Tuning a minibinder against a CENP-V/GFA domain protein

The starting design is a helical minibinder of 77 residues that rests its first and third helices against a CENP-V/GFA domain-containing protein from Pseudomonadota. All structures and outcomes here come from computer prediction, and none from experiment.

Target sequence: MKVTGKCLCEQVRYQINGPLHNASHCHCSMCRRQHGSAFATYASVTPSNFTWLSGSELVECYETANGGGWCFCRVCGATLAGMDNGQITSITLGTVEGDPGITPQYHIFVDSKASWYTISDKLVQYSQRKPDTPSDH

Starting binder: NLSPEVQAAQAINAYVAGMKRAARQGDRAELLRLIAEQEREFADSPLFLARRPSHRELGERLLRQVERVQRARRRQQ

Predicted structure:
């Protein structure tokens, strides 16, 4: 499986060689502020499957105190990916070209939802992070 | 099993990451070494030659960052 994405100015491009997981809408305040939106929609990626195909020179990463962060294009500002401990662990679905092979499965951090936004889909809503679930395969 | 394009990108990305680290550390000698080494290693790589910003432009930006870091250190003394 191959998924590609790009920033708004198209100078930063990435490729993912493998499936995406855990696609969700995150309503936490950091996601809202980083993406400038009512929530962020992202999916998890295995770090070793992710590659900046071109434009890595333009990638800047903002790191929070707890070791998490986001990477964005310094030219156009588009947020492309999330990171943890220096590795890319998620991508912003809005930057994917075409079909990512997954759709959002739930909302998280709904306790932090923007007061001016109303969720209208039927996806499961978690007040905080999704609870660890036993892998039942 | 990665495509040649992905493998080439990963190799170039390692140098880009190293250059950015050297610039943040104010290490002009290491930055210059990496710039020269990457140019030699990828002289015939279409992916490298198509970079935007160019290798020259990236190097110039990071060298200006080195100067800013070194000036900040002198002001601390």
């Amino acid at each position: 499986m191959k998924v590609t994405g790009k920033c708004l100015c198209e100078q930063v491009r990435y490729q993912i060689n493998g499936p995406l997981h855990n696609a969700s809408h995150c309503h936490c305040s950091m996601c809202r502020r980083q993406h400038g939106s009512a929530f962020a929609t992202y999916a998890s990626v295995t770090p070793s499957n992710f590659t900046w195909l071109s434009g890595s020179e333009l990638v800047e990463c903002y790191e929070t105190a707890n070791g998490g962060g986001w990477c964005f294009c310094r030219v156009c500002g588009a947020t492309l990916a999330g990171m943890d401990n220096g590795q890319i662990t998620s991508i912003t679905l809005g930057t994917v070209e075409g079909d990512p092979g997954i759709t959002p499965q739930y909302h998280i951090f709904v306790d932090s939802k923007a007061s001016w936004y109303t969720i209208s889909d039927k996806l499961v809503q978690y007040s905080q992070r999704k609870p660890d679930t036993p892998s039942d395969h | 099993n990665l495509s040649p394009e992905v493998q080439a990108a990963q190799a170039i990305n390692a140098y880009v990451a190293g250059m950015k680290r050297a610039a943040r550390q104010g290490d002009r000698a290491e930055l210059l070494r990496l710039i020269a080494e990457q140019e030699r290693e990828f002289a015939d790589s279409p992916l490298f030659l198509a970079r935007r910003p160019s290798h020259r432009e990236l190097g110039e930006r990071l060298l200006r960052q080195v100067e800013r870091v070194q000036r900040a250190r002198r002001r601390q003394q």

The binder's first helix lies along a target strand. Binder E5 and A9 pack on target L53, and binder V6 and Q10 on target T51, to which Q10 also hydrogen-bonds. Binder N13 bonds to target S56 and the backbone of W52, while binder K20 bonds to the backbone of target S56 and V59.

Just past the strand, a short target helix presents E57. Binder V16, K20, R51, P53 and L58 gather around it, with R51 forming a salt bridge, and binder R61 reaches its backbone. Each mutant is compared with the parent, the best design so far. Edits always refer to binder positions.

The first mutant, A9V/R61L, is disfavored by the calculation. No reliable pose emerges, so any explanation rests on the parent, where R61 bonds to the backbone of target E57 and forms a salt bridge with target E60. Leucine can do neither, though it removes a positive charge near target R74. Valine also adds bulk against target L53, and either edit could be responsible.

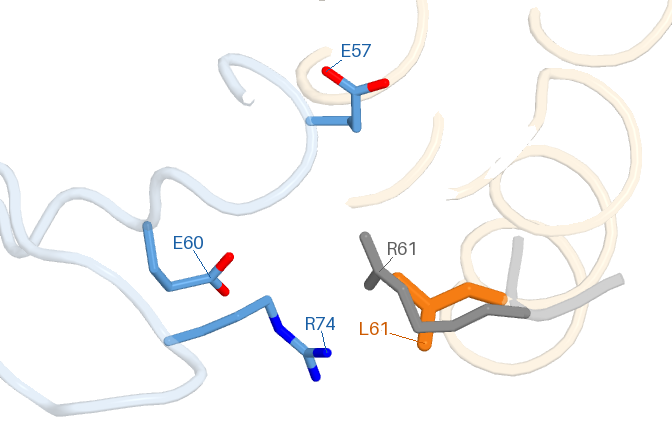
R61L beside target E57, E60 and R74, with the old side chain gray, the new one orange and target residues blue. Here and below, any dashes link polar atoms that lie close in one sampled model; the description keeps to bonds found in a majority of the models.

K20R/L47R/A72R is inferior by the score, and its placement is uncertain. Of the replaced residues, only K20 has steady contacts with the target, and arginine could in principle supply similar hydrogen bonds. The added charges at 47 and 72 might matter instead, but the edits cannot be separated here.

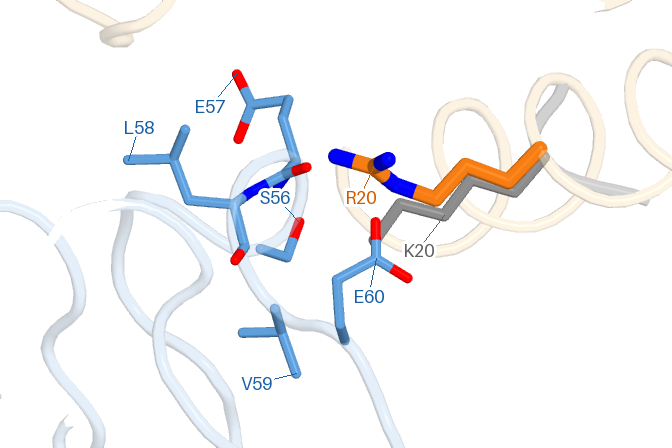
K20R, overlaid on the parent's pose, near target S56, E57 and V59.

R51M is predicted to be very helpful and becomes the parent. Methionine, in the third helix, gives up the salt bridge with target E57 and packs on target E57 and L58. Its neighbors shift too: binder S54 and H55 now lie against target E57, while binder K20 and P53 lose their packing. The gain may come from this reseating of the helix as much as from methionine itself.

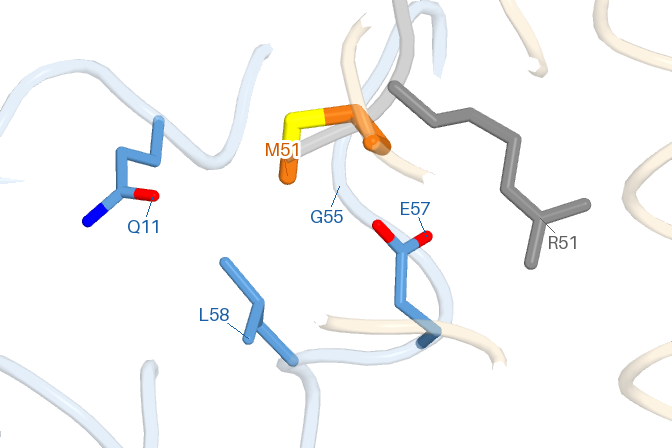
R51M among target Q11, G55, E57 and L58.

N13V is strongly disfavored by the calculation. The parent's asparagine links the backbone of target W52 to target S56, spanning strand and helix. Valine's side chain cannot form hydrogen bonds, which probably explains why the model no longer settles on a pose.

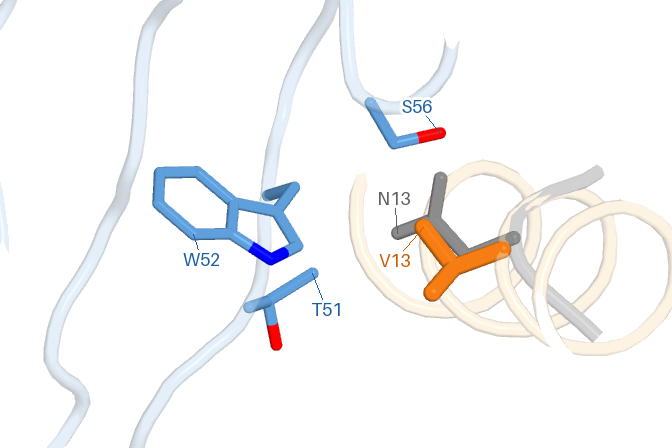
N13V, overlaid on the parent's pose, near target T51, W52 and S56.

The mutant S54G/E57R is far inferior by the score, with no dependable pose. In the parent, binder S54 packs on target E57 and L58, and binder E57 forms a salt bridge with target R74. Glycine removes the packing and tends to loosen helices, while arginine turns an attraction into a likely repulsion. Both are plausible causes.

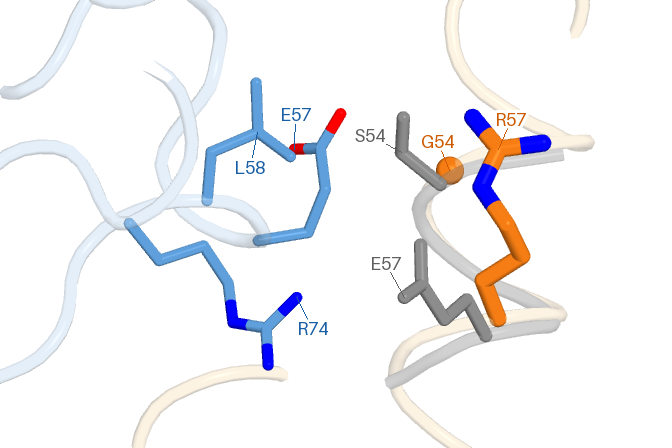
Binder edits S54G and E57R near target E57, L58 and R74.

V16Q is predicted to be very harmful. Binder V16 offers a compact nonpolar surface to target E57, whose side chain has a short hydrocarbon stem beneath its charge. The longer, polar glutamine may fit that spot poorly, and the mutant cannot be placed with confidence.

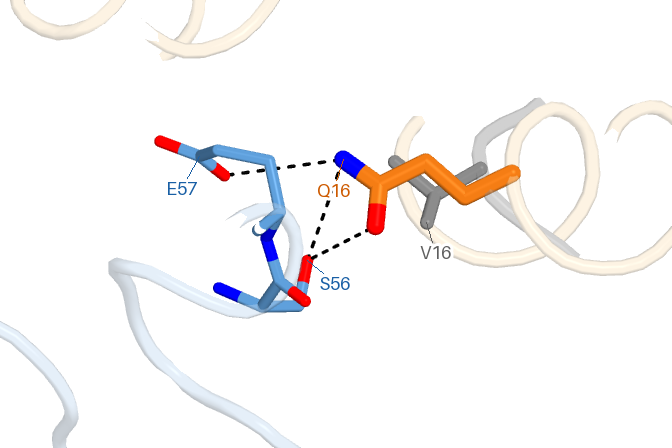
V16Q next to target S56 and E57.

V16I/L47I/E57R is also heavily disfavored by the calculation and yields no trustworthy pose. The isoleucines are modest changes, one enlarging the residue against target E57 and the other reshaping a leucine that in this parent packs on target S54. With the charge reversal opposite target R74 present again, neither can be judged individually.

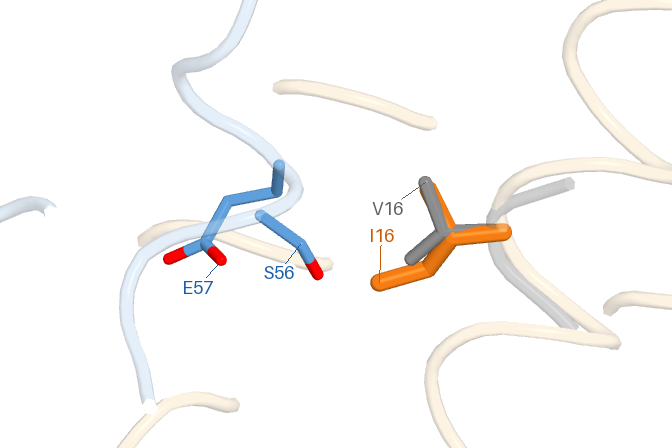
V16I next to target S56 and E57.

By the score, V6N is much inferior to the parent. Valine near the start of the first helix packs on target T51, presumably using the threonine's methyl group. Asparagine is similar in size but polar, so the loss of a well-defined pose suggests that this contact depends on nonpolar character.

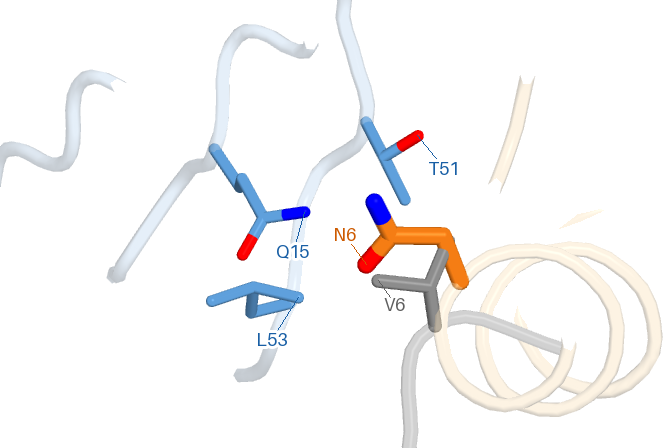
V6N, overlaid on the parent's pose, near target Q15, T51 and L53.

V6Y/A9Q/V16L is predicted to be very harmful, and its pose is unresolved. It enlarges the small residues that meet target T51, L53 and E57. A helix lying close against a surface has little room for extra bulk, so crowding is a reasonable guess, though it cannot be traced to one position.

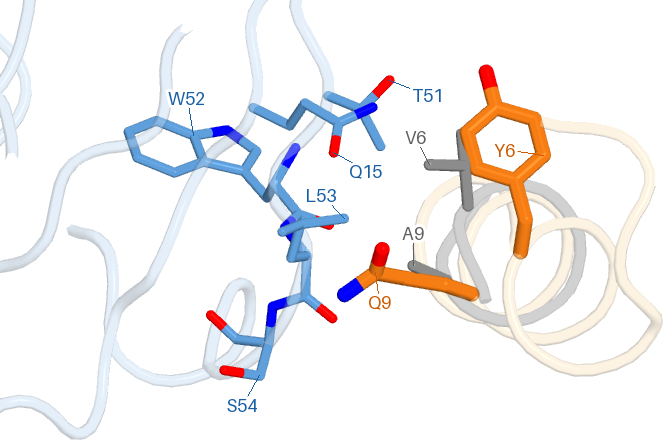
V6Y and A9Q, overlaid on the parent's pose, along target T51, W52 and L53.

Q10R/L58F is favored by the calculation, and both edits are carried forward. Binder R10 keeps the hydrogen bond and packing with target T51, and its longer side chain also reaches the backbone of target S48. Binder F58 packs on target E57 as leucine did, now with a broad aromatic ring.

Nearby, binder S54 gains a hydrogen bond to target E57 and binder R61 regains one to its backbone, while M51 loses its packing and S54 leaves target L58. The added polar contacts could explain the improvement, but the credit belongs to the pair.

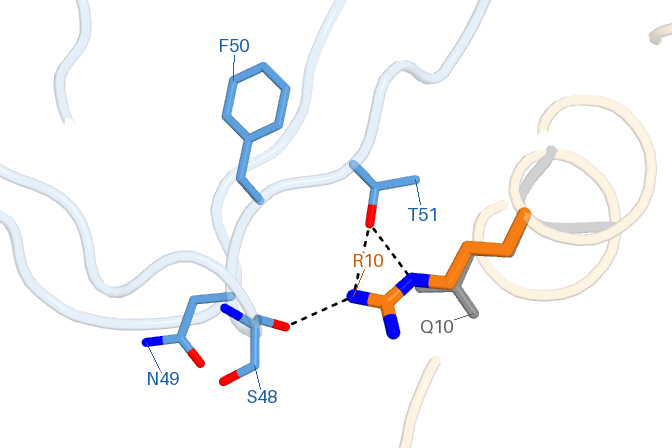
Q10R beside target S48, N49, F50 and T51.

R10T/V16L/S54R is far inferior by the score and has no convincing placement. Threonine is probably too short to reach target S48 as R10 does, and leucine again enlarges position 16. Arginine at 54 might seem a good partner for target E57, but it replaces a small serine that already bonds to that residue at close range.

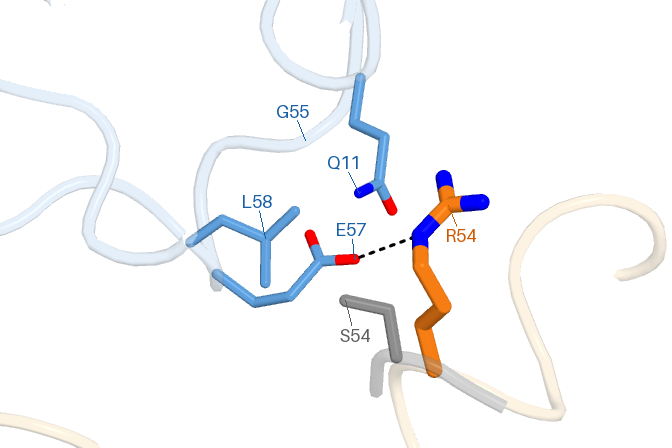
Binder edit S54R near target Q11, G55, E57 and L58.

The calculation strongly disfavors A9K/R10H, again without a settled pose. Lysine puts a long, charged side chain where alanine meets the hydrophobic target L53. Histidine is shorter and stiffer than arginine and may be unable to span target S48 and T51.

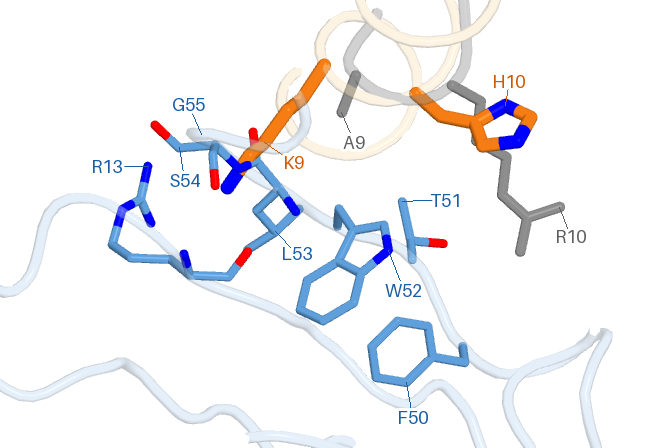
R10H and A9K, overlaid on the parent's pose, along target T51, W52 and L53.

K20R on its own is predicted to be helpful and joins the parent. By this stage, lysine bonds only to the backbone of target V59, whereas arginine bonds to the backbone of both S56 and V59. Its guanidinium group spreads hydrogen-bond donors more widely, which suits neighboring carbonyls. The earlier setback with K20R therefore probably reflects its companion edits or the different parent.

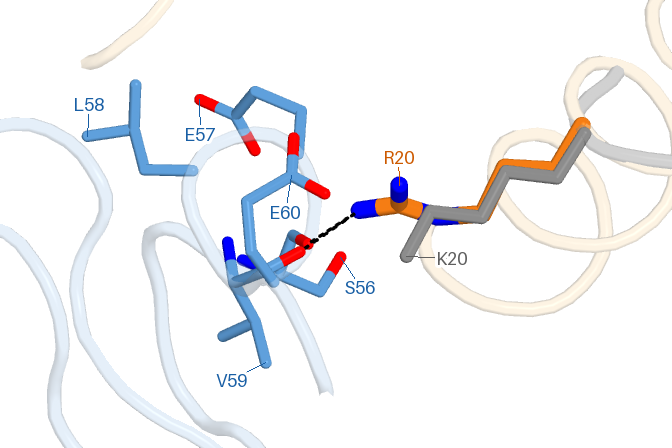
K20R near target S56, E57 and V59.

F42M is inferior by the score. This position in the second helix has no lasting contact with the target as either residue, so the contacts do not explain the result. An effect on the binder's own packing is possible.

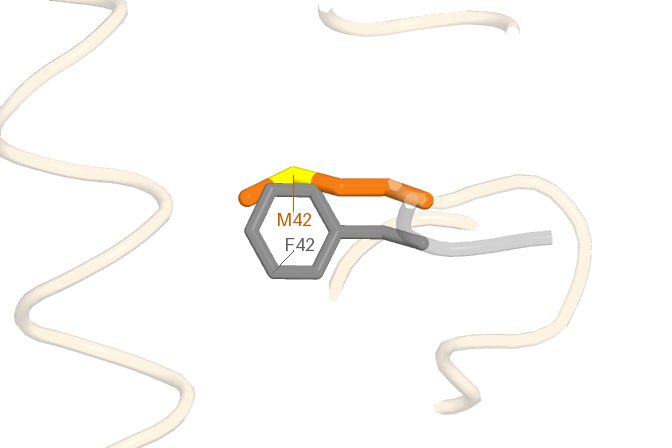
F42M, with no target residue close enough to be drawn.

Q38M/M51R/A72R is strongly disfavored by the calculation. Positions 38 and 72 make no steady target contact before or after. At 51, arginine replaces a methionine that now only grazes the target, and it restores the salt bridge with target E57. Binder P53 and R20 move onto that glutamate, while binder S54 and H55 lose hold of it. This resembles the starting arrangement and may be the cost, although any of the edits could contribute.

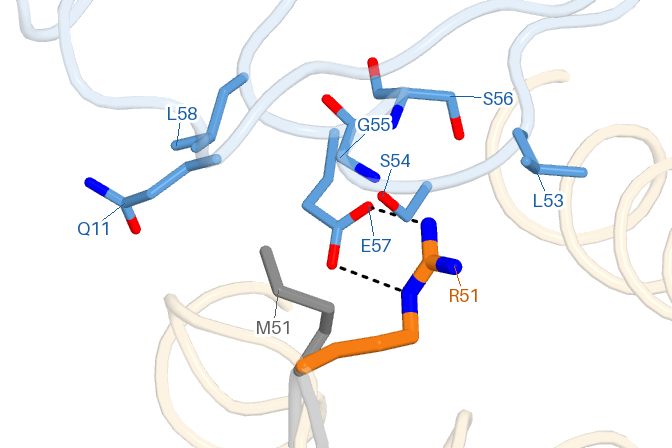
M51R near target Q11, S54, G55 and E57.

M19K is predicted to be harmless, with no real gain, so the parent stays. Neither residue at this first-helix position engages the target consistently. Binder S54 picks up packing on target L58, with little apparent effect.

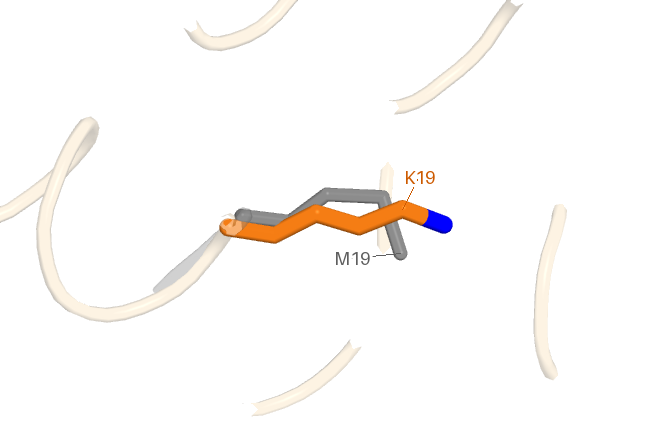
M19K, with no target residue close enough to be drawn.

R20Y/S54Y/R61W is predicted to be very harmful, and the model cannot place it reliably. All three original residues hydrogen-bond to the target between S56 and V59, the arginines to its backbone. Bulky, rigid aromatics are unlikely to reproduce that geometry.

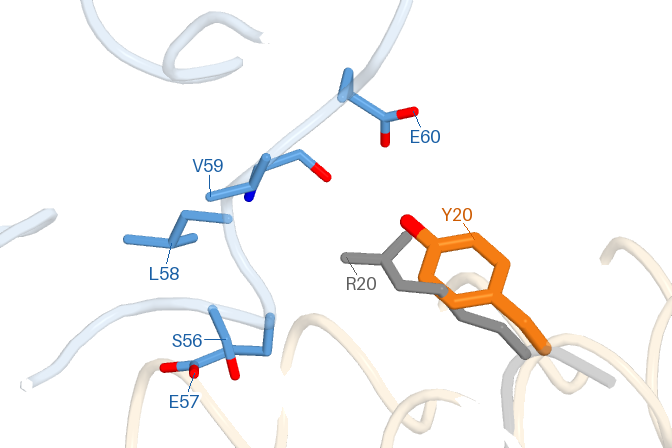
R20Y, overlaid on the parent's pose, near target S56, E57 and V59.

V6E/N13K/S54H is much inferior by the score, with an uncertain pose. Glutamate puts a charge on the nonpolar contact with target T51, lysine replaces the amide linking target W52 and S56, and histidine may crowd target E57. The first two fit the earlier single-edit results at 6 and 13, though their shares here are unknown.

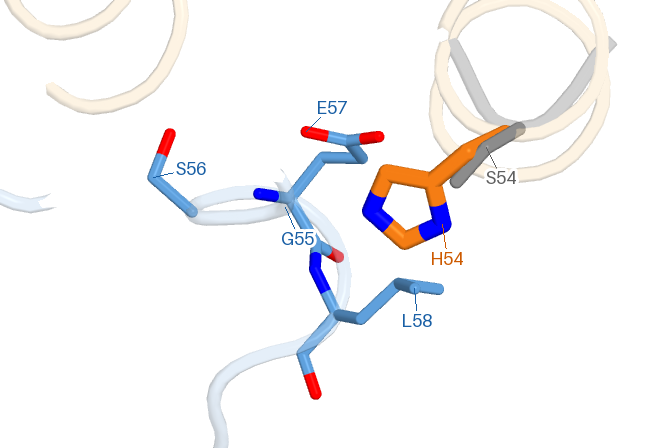
Binder edit S54H, overlaid on the parent's pose, near target G55, S56, E57 and L58.

L47A/M51R/G59A is favored by the calculation and becomes the parent. Binder R51 forms its salt bridge with target E57, and here it also bonds to target Q11 and packs on target S54 and G55. Binder S54 and H55 keep their hold on target E57.

Neither alanine makes steady target contact. Trimming L47, which only brushed target L53, may make room for the arginine, and replacing G59 may steady the third helix. No mutant separates these effects, but the contrast with the earlier results at 51 suggests that arginine's value depends on its surroundings.

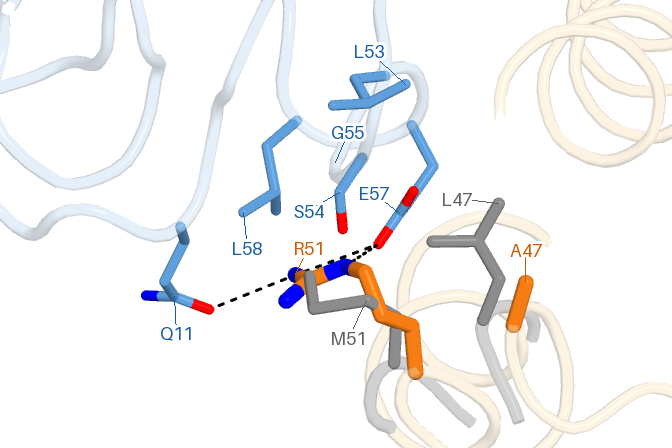
M51R and L47A near target Q11, L53, S54, G55 and E57.

This mutant is the best design overall, far superior to the start by the score and with a confidently modelled interface. It carries Q10R/K20R/L47A/L58F/G59A, with position 51 back at its original arginine.

Final binder: NLSPEVQAARAINAYVAGMRRAARQGDRAELLRLIAEQEREFADSPAFLARRPSHREFAERLLRQVERVQRARRRQQ

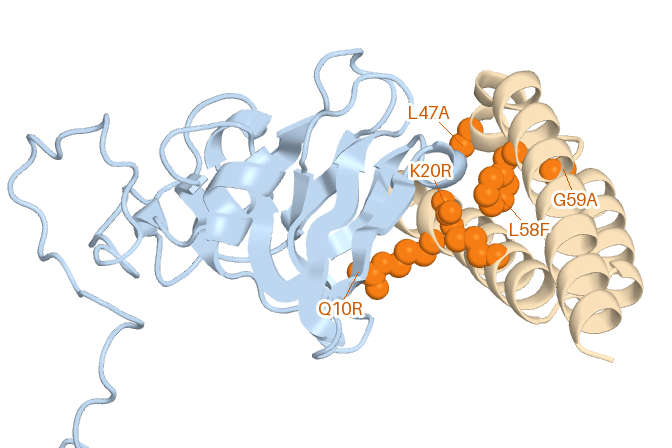
The final complex, with the target pale blue, the binder pale orange and side chains that differ from the start as orange spheres.

Along the target strand bearing T51 and L53, the predictions favor a close fit from small nonpolar residues, binder V6 and A9, with E5 alongside. They also favor well-placed hydrogen bonds: asparagine at 13 for target W52 and S56, arginine at 20 for the backbone of target S56 and V59, and arginine at 10 for target S48 and T51. The evidence is most direct at 6, 13 and 20, which were each edited alone.

Around target E57, the predictions favor enclosure by binder V16, S54, H55 and F58, with binder R61 bonding to the backbone. Position 16 appears to need a compact nonpolar side chain, and 54 a small one that can hydrogen-bond. Arginine at 51 is favored in company with alanines at 47 and 59, where it also reaches target Q11 without displacing its neighbors. A salt bridge to target E57 is not enough by itself.

The predictions argue against polar residues at binder 6 and 16, loss of the amide at 13, and exchanging F42 for methionine. On weaker evidence from combined edits, they also discourage extra bulk at 9, 16 and 54, aromatics in place of the arginines at 20 and 61, and arginine at binder 57, opposite target R74.